# Designing an antibody Fv against a KTSC domain-containing protein

The target is a KTSC domain-containing protein from Cyclobacteriaceae: MRVVREFTVDDIRVSIFNWNNKYLIKFETGPLEQTFKVPEMDILDEMDLEGFCTGPFFEGVKGRFKEMAQSLYNQMQNL

The starting Fv, numbered sequentially along each chain: VH: EVQLVESGGGLVQPGGSLRLSCAASGYNIIFGWIHWVRQAPGKGLEWIGGIQPYDGETIFSPKFKGRFTISADTSKNTAYLQMNSLRAEDTAVYYCARFDAVNDVSYWGQGTLVTVSS VL: DIQMTQSPSSLSASVGDRVTITCRASSSVSYLNVHWYQQKPGKAPKLLIYSSTNLQSGVPSRFSGSRSGTDFTLTISSLQPEDFATYYCQQRSDGVTFGQGTKVEIK

Here is the predicted structure of the unmutated complex.
């Protein structure tokens, strides 16, 4: 497994790996994470992977974290 | 509404120690880093370090590593800055802050004044 | 560690003037991790621009941000009396680093 890139956007750590003919794009913040597997053949230039960290795709990632946090918080209140 | 409130500032002698608190409300601190930033009178903003309370990971400005430590108590939704071996140049307003990428906002406390003077 | 060199240190301008503040990173940073703050005396900093170019909610449209390579710019298109403040750039790619600040004085 090759580490292509690691960096942070504020509270969100972004890790991109190349493994088994795929890119693994992982976003994590505290107890939450999202991972996307993209076939290597669908990415012509590794610089294009930065597109996952902006625009509508990244806004979707942030929105899902907000929902995930609320869901986990609600469940913890019921224990 | 998200709120951060610093406390524990005051007057301390050179060589002394002081522990500051950052009490958070309106969110659970495990969902992001909490940072400490200070500002000496008439000077700029200076980052000290931060903690991710979920796993206790800390990062520090090299200037402060060794003299200051950062911790958190998730059961109290509170982060702490332990300052040791204080010097006159540590006199500043100390802020805690959260830089929230999920919501594209930052939250800052109003600061707590630490004065190091003989 | 990444240093942010901010210029000018201070400036004096008239209401209506266009003001430009520049911040240069000592090494490559993601523009997503560069931000601009306004601070008035006795107050905590207030986020103006996030991720180099995005205007924070509630911030007047006369403020804008841009970037070119390691250079980041805050622009106030028409300076107003309430813009008297100190402005800071910030990077969060490798730890956190603030620029030295730019004090804007209105004559």
């Amino acid at each position: 497994m090759r580490v292509v890139r690691e960096f942070t956007v504020d509270d969100i750590r972004v890790s991109i790996f190349n493994w088994n003919n795929k890119y693994l794009i992982k976003f994590e913040t505290g107890p939450l994470e999202q991972t996307f597997k993209v076939p290597e053949m669908d990415i012509l230039d590794e610089m294009d992977l930065e597109g996952f960290c902006t625009g509508p795709f990244f806004e979707g990632v942030k929105g899902r974290f907000k929902e995930m946090a609320q869901s986990l918080y609600n469940q913890m209140q019921n224990l | 509404e998200v709120q951060l409130v610093e406390s524990g500032g005051g007057l301390v002698q050179p060589g002394g120690s002081l522990r500051l608190s950052c009490a958070a409300s309106g969110y659970n601190i495990i969902f992001g880093w909490i940072h400490w930033v200070r500002q000496a009178p008439g000077k700029g903003l200076e980052w000290i370090g931060g903690i991710q309370p979920y796993d206790g990971e800390t990062i520090f400005s090299p200037k402060f590593k060794g003299r200051f430590t950062i911790s958190a108590d998730t059961s109290k939704n509170t982060a702490y800055l332990q300052m040791n071996s204080l010097r006159a140049e540590d006199t500043a307003v100390y802020y805690c802050a959260r830089f929230d990428a999920v919501n594209d906002v930052s939250y800052w406390g109003q600061g707590t004044l630490v004065t190091v003077s003989s | 560690d990444i240093q942010m060199t901010q210029s000018p240190s201070s400036l004096s301008a008239s209401v209506g003037d266009r003001v430009t503040i520049t911040c240069r990173a000592s090494s490559s940073v993601s523009y997503l991790n560069v931000h601009w703050y306004q601070q008035k005396p006795g107050k905590a900093p207030k986020l103006l621009i996030y991720s180099s170019t995005n205007l924070q909610s509630g911030v007047p449209s006369r403020f804008s941000g841009s970037r070119s390579g390691t250079d980041f710019t805050l622009t106030i298109s028409s300076l107003q009396p309430e813009d008297f403040a100190t402005y800071y750039c910030q990077q969060r790619s490798d730890g956190v680093t603030f620029g030295q600040g730019t004090k804007v004085e209105i004559k």

All structures here are computed, and whether an edit strengthens, weakens or preserves binding is predicted rather than measured.

## CDR-H3 and CDR-L1

Does VH N103->S confer improved recognition of the target? No, predicted recognition is about the same. N103, in CDR-H3, only grazes target K66, and the shorter serine makes no lasting contact. The asparagine seems to have little to lose, and the starting design remains the baseline.

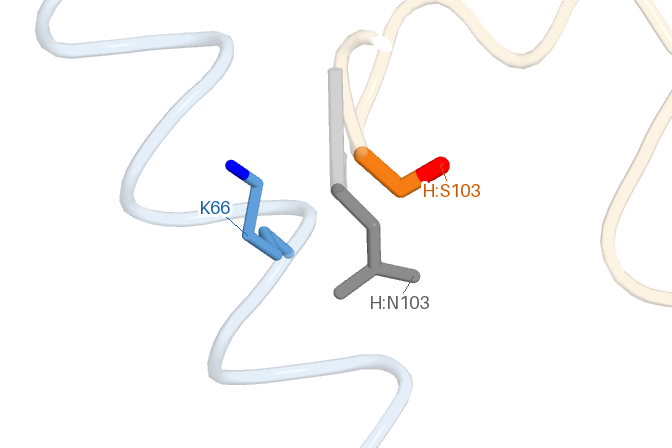
VH N103->S near target K66, with the old binder overlaid on the new pose; in the close-ups the old side chain is gray, the new one orange and target residues blue. Each close-up shows one of several predicted models, with close polar atoms joined by dashes; the description keeps to bonds found in a majority of the models.

Does the VL L32->Y variant bind less well than the baseline? No, it is predicted to bind about as well. The CDR-L1 leucine rests on target V9 and C53, whereas the larger tyrosine lies against target T54. VH V102 also leaves target K62, and VL H35 loses its hydrogen bond to target D10. The new packing may offset these losses, but the edit is not kept.

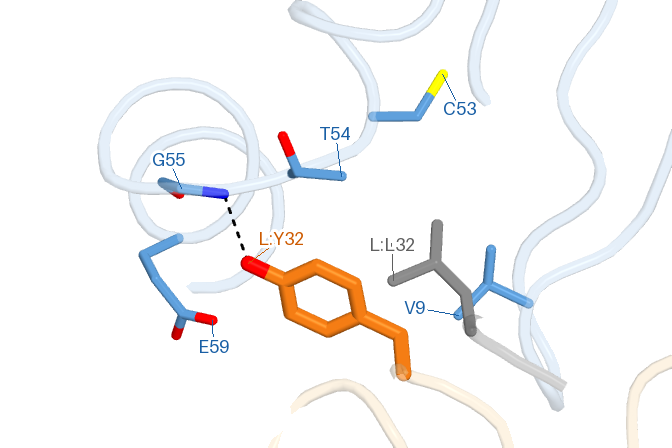
VL L32->Y with target V9, C53, T54, G55 and E59.

## The target's P31 loop and charged residues

If the binder carried VH I30->Y, would its binding get stronger? No, modelled binding stays about the same. In CDR-H1, I30 touches target P31, and tyrosine keeps that contact while reaching target M76. VH F31 picks up target Y73, but the salt bridge from VH R98 to target D11 disappears. A large ring evidently fits, without enough benefit to displace the baseline.

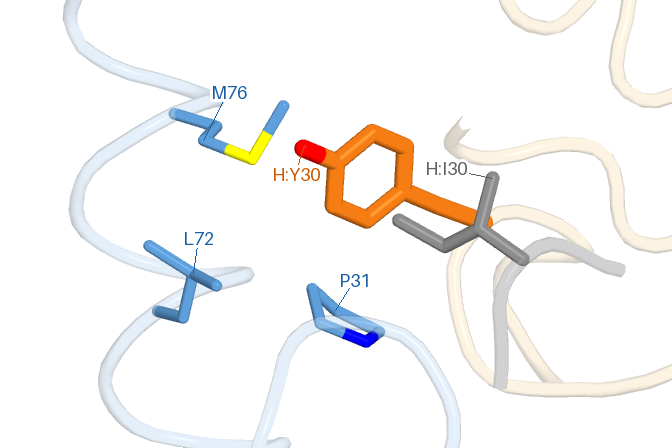
VH I30->Y with target P31, L72 and M76.

Would VL R92->K be considered an affinity-maturing change? No, predicted affinity stays flat. Both side chains lie against target D10 from CDR-L3 and form a salt bridge with it, which suggests that either positive group will serve. Elsewhere, VH W33 meets target D11, while the VH R98 salt bridge and the contact of VH V102 with target K62 drop out. Arginine stays.

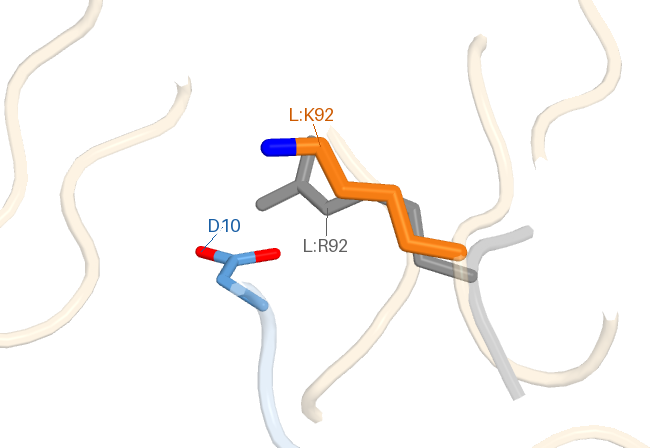
VL R92->K with target D10.

Does VH I30->H improve recognition? No, predicted recognition worsens. Isoleucine sits on target P31, but the histidine variant cannot be placed reliably on the target, so there are no new contacts to interpret. Since tyrosine is tolerated, bulk alone is an unlikely cause. The more polar imidazole may suit this nonpolar spot poorly, and the edit is dropped.

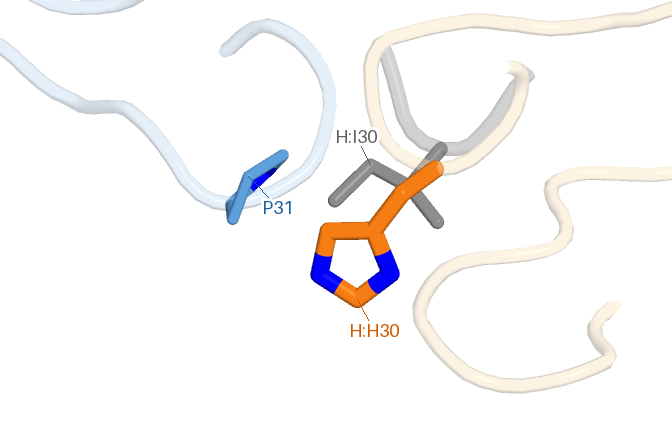
VH I30->H with target P31.

Does the VH D104->R variant bind less well than the baseline? Yes, less well by prediction. This CDR-H3 aspartate forms a salt bridge with target K62, although it also lies near the like charge of target E59. The arginine variant yields no dependable model of the complex. Pairing with K62 plausibly matters more than relieving repulsion from E59, and aspartate is retained.

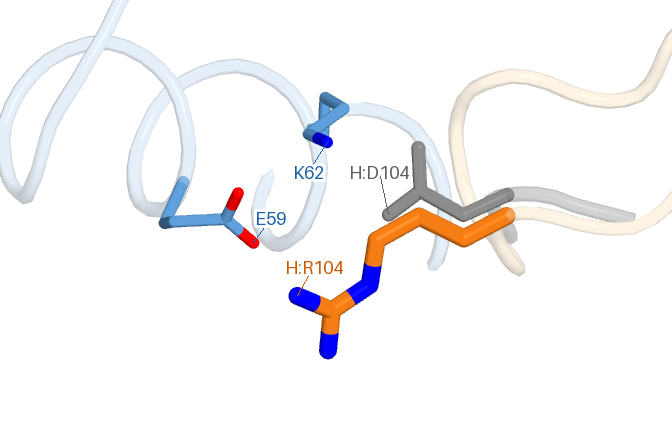
VH D104->R with target E59 and K62.

Would VH Y54->I make binding stronger? No, it is expected to stay about the same. The CDR-H2 tyrosine covers target G30 and P31, while isoleucine reaches only P31. VH I30 moves from P31 to target M76, and the VH R98 salt bridge is again lost. The aromatic ring appears dispensable, but the baseline is unchanged.

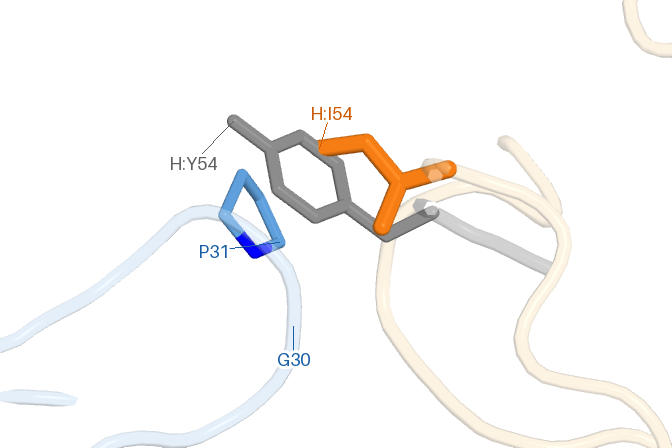
VH Y54->I with target G30 and P31.

## Around the tip of CDR-H3

Is VH V102->N an affinity-maturing change? No, computed affinity is roughly flat. Valine nestles among target I12, K62, F65 and K66, whereas the polar asparagine only brushes the lysines. The binder shifts: VH I30 and F31 leave target P31, and F31 also leaves target L32. In exchange, VH W33 and H35 engage target D11, and VL N33 meets target V9. This rearrangement may compensate for the lost packing. Valine stays.

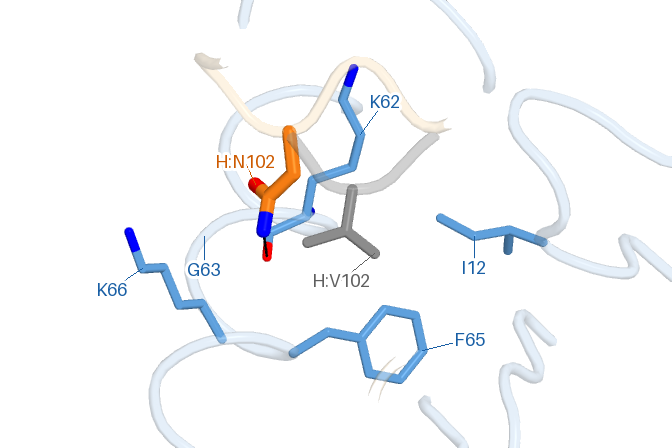
VH V102->N with target I12, K62, G63, F65 and K66.

Does VH A101->G confer better recognition? No, recognition is essentially unaffected in the model. Alanine fits against target V9, D10 and I12. Glycine gives up that packing, and its backbone hydrogen-bonds to target K62 instead. The trade looks even, so alanine remains.

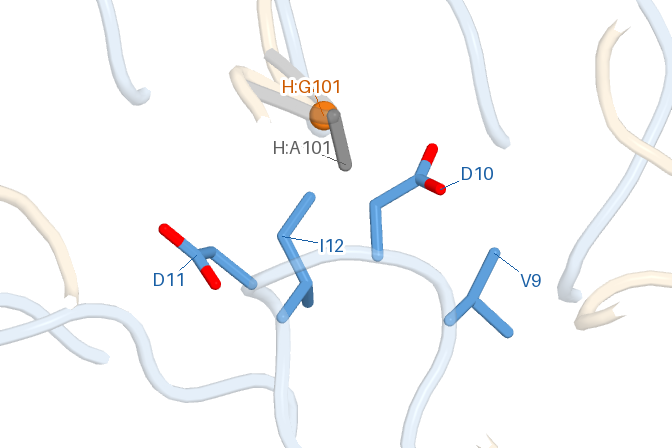
VH A101->G with target V9, D10, D11 and I12.

Does the VL N33->P variant bind less well than the baseline? No, it is predicted to bind far better. In CDR-L1, asparagine hydrogen-bonds to the backbone of target T8 and D10. Proline cannot donate such bonds and instead presses against target V9 and D10. Nearby VL Y31 now lies across target F7, V9 and E50.

There are losses too: VH F31 leaves target L32, VH A101 leaves target I12, and the VH R98 salt bridge breaks. Proline restricts the backbone, so a reasonable inference is that it holds CDR-L1 in a shape that lets Y31 cover a largely nonpolar patch. This variant becomes the baseline.

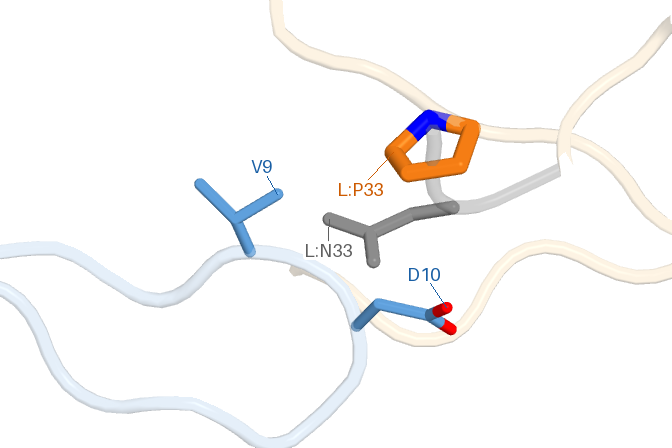
VL N33->P with target V9 and D10, the old binder overlaid on the new pose.

If this baseline carried VH F99->I, would its binding get stronger? No, it is predicted to weaken instead. Both residues make only glancing contact with target D11. VH Q52 gains target G30 and VL S51 hydrogen-bonds to target K62, while the backbone of VH A101 loses the bond it makes to K62 in the baseline. These contacts do not clearly explain the decline. Phenylalanine may support the shape of CDR-H3, and it is kept.

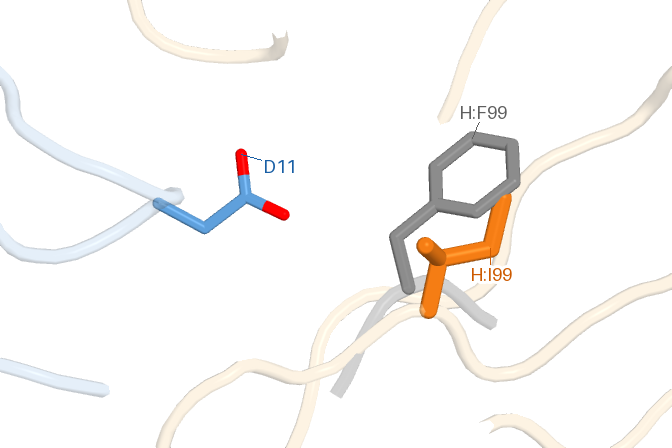
VH F99->I with target D11.

## CDR-H1 and CDR-H2

Would VH Y54->N count as affinity maturation? No, predicted affinity hardly moves. Asparagine preserves tyrosine's contacts with target G30 and P31 and adds a hydrogen bond to the G30 backbone, as does VH Q52. New hydrogen bonds need not help, since they replace bonds to water. Taken with the isoleucine step, this suggests a permissive position. The edit is not carried forward.

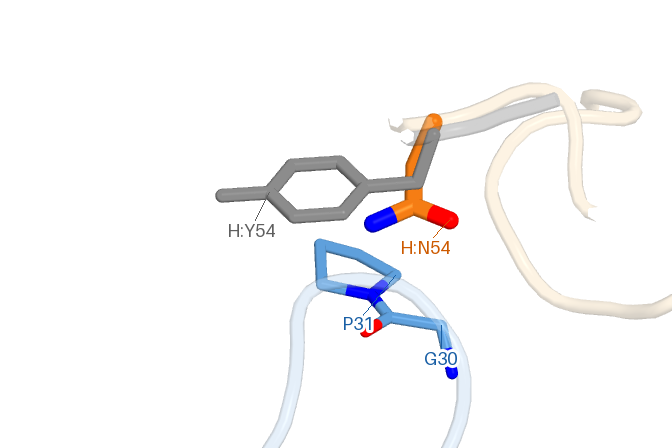
VH Y54->N with target G30 and P31.

Does VH F31->S improve recognition of the target? No, modelled recognition worsens. The phenylalanine ring sits between target P31 and the helix residues A69, L72 and Y73. Serine merely skims target T29, G30 and P31. A small polar side chain probably leaves this hydrophobic surface uncovered, so phenylalanine stays.

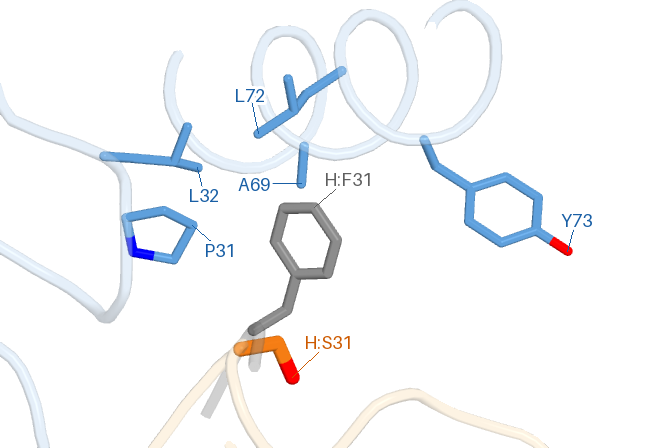
VH F31->S with target P31, L32, A69, L72 and Y73.

Does the VH E57->D variant bind less well than the baseline? No, about as well, according to the prediction. The CDR-H2 glutamate forms a salt bridge with target R13, while the shorter aspartate holds no consistent contact. That ion pair apparently contributes little, perhaps because water competes for both charges. The baseline stands.

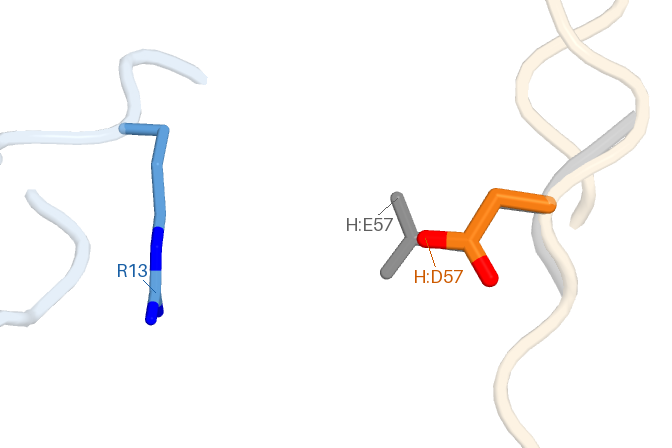
VH E57->D with target R13.

## CDR-L3 and the target's T8 strand

With VL S93->N, would binding get stronger? Yes, it is predicted to strengthen. Serine hydrogen-bonds to the backbone of target D10, and asparagine keeps that bond while also resting on target T8. Neighboring VL D94 gains hydrogen bonds to both the backbone and side chain of T8, and VH Q52 meets target G30. The larger amide seems to seat CDR-L3 more closely along the strand, and the edit is kept.

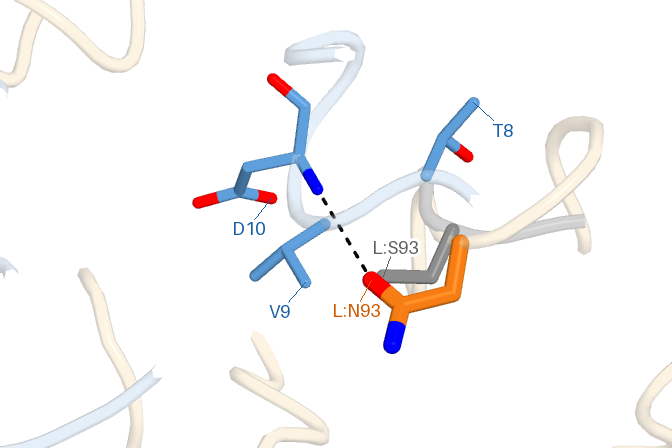
VL S93->N with target T8, V9 and D10.

## What the target wants from a binder

The best design carries VL N33->P+S93->N. It has a confidently modelled interface and is predicted to bind far better than the starting Fv: VH: EVQLVESGGGLVQPGGSLRLSCAASGYNIIFGWIHWVRQAPGKGLEWIGGIQPYDGETIFSPKFKGRFTISADTSKNTAYLQMNSLRAEDTAVYYCARFDAVNDVSYWGQGTLVTVSS VL: DIQMTQSPSSLSASVGDRVTITCRASSSVSYLPVHWYQQKPGKAPKLLIYSSTNLQSGVPSRFSGSRSGTDFTLTISSLQPEDFATYYCQQRNDGVTFGQGTKVEIK

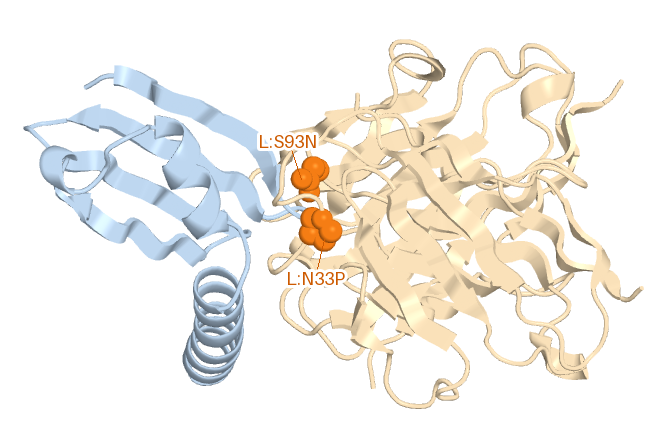
The whole final complex, with the target pale blue, the binder pale orange and side chains that differ from the start as orange spheres.

The predictions favor close coverage of target F7 through D11. Proline at VL 33 gives the largest gain, accompanied by VL Y31 packing on target F7, V9, E50 and C53. Asparagine at VL 93 adds to it, with VL D94 bonding to target T8. Target D10 is met by VL H35 and a positive side chain at VL 92, where arginine and lysine do similarly well.

In VH, the predictions favor a large hydrophobic residue at 31 against target P31, A69, L72 and Y73, isoleucine or tyrosine at 30, phenylalanine at 99, and an acidic residue at 104 facing target K62. The substitutions tried at VH 54, 57 and 101 to 103, and at VL 32, make little predicted difference.

The edits to avoid, by these predictions, are histidine at VH 30, serine at VH 31, isoleucine at VH 99 and a reversal of charge at VH 104.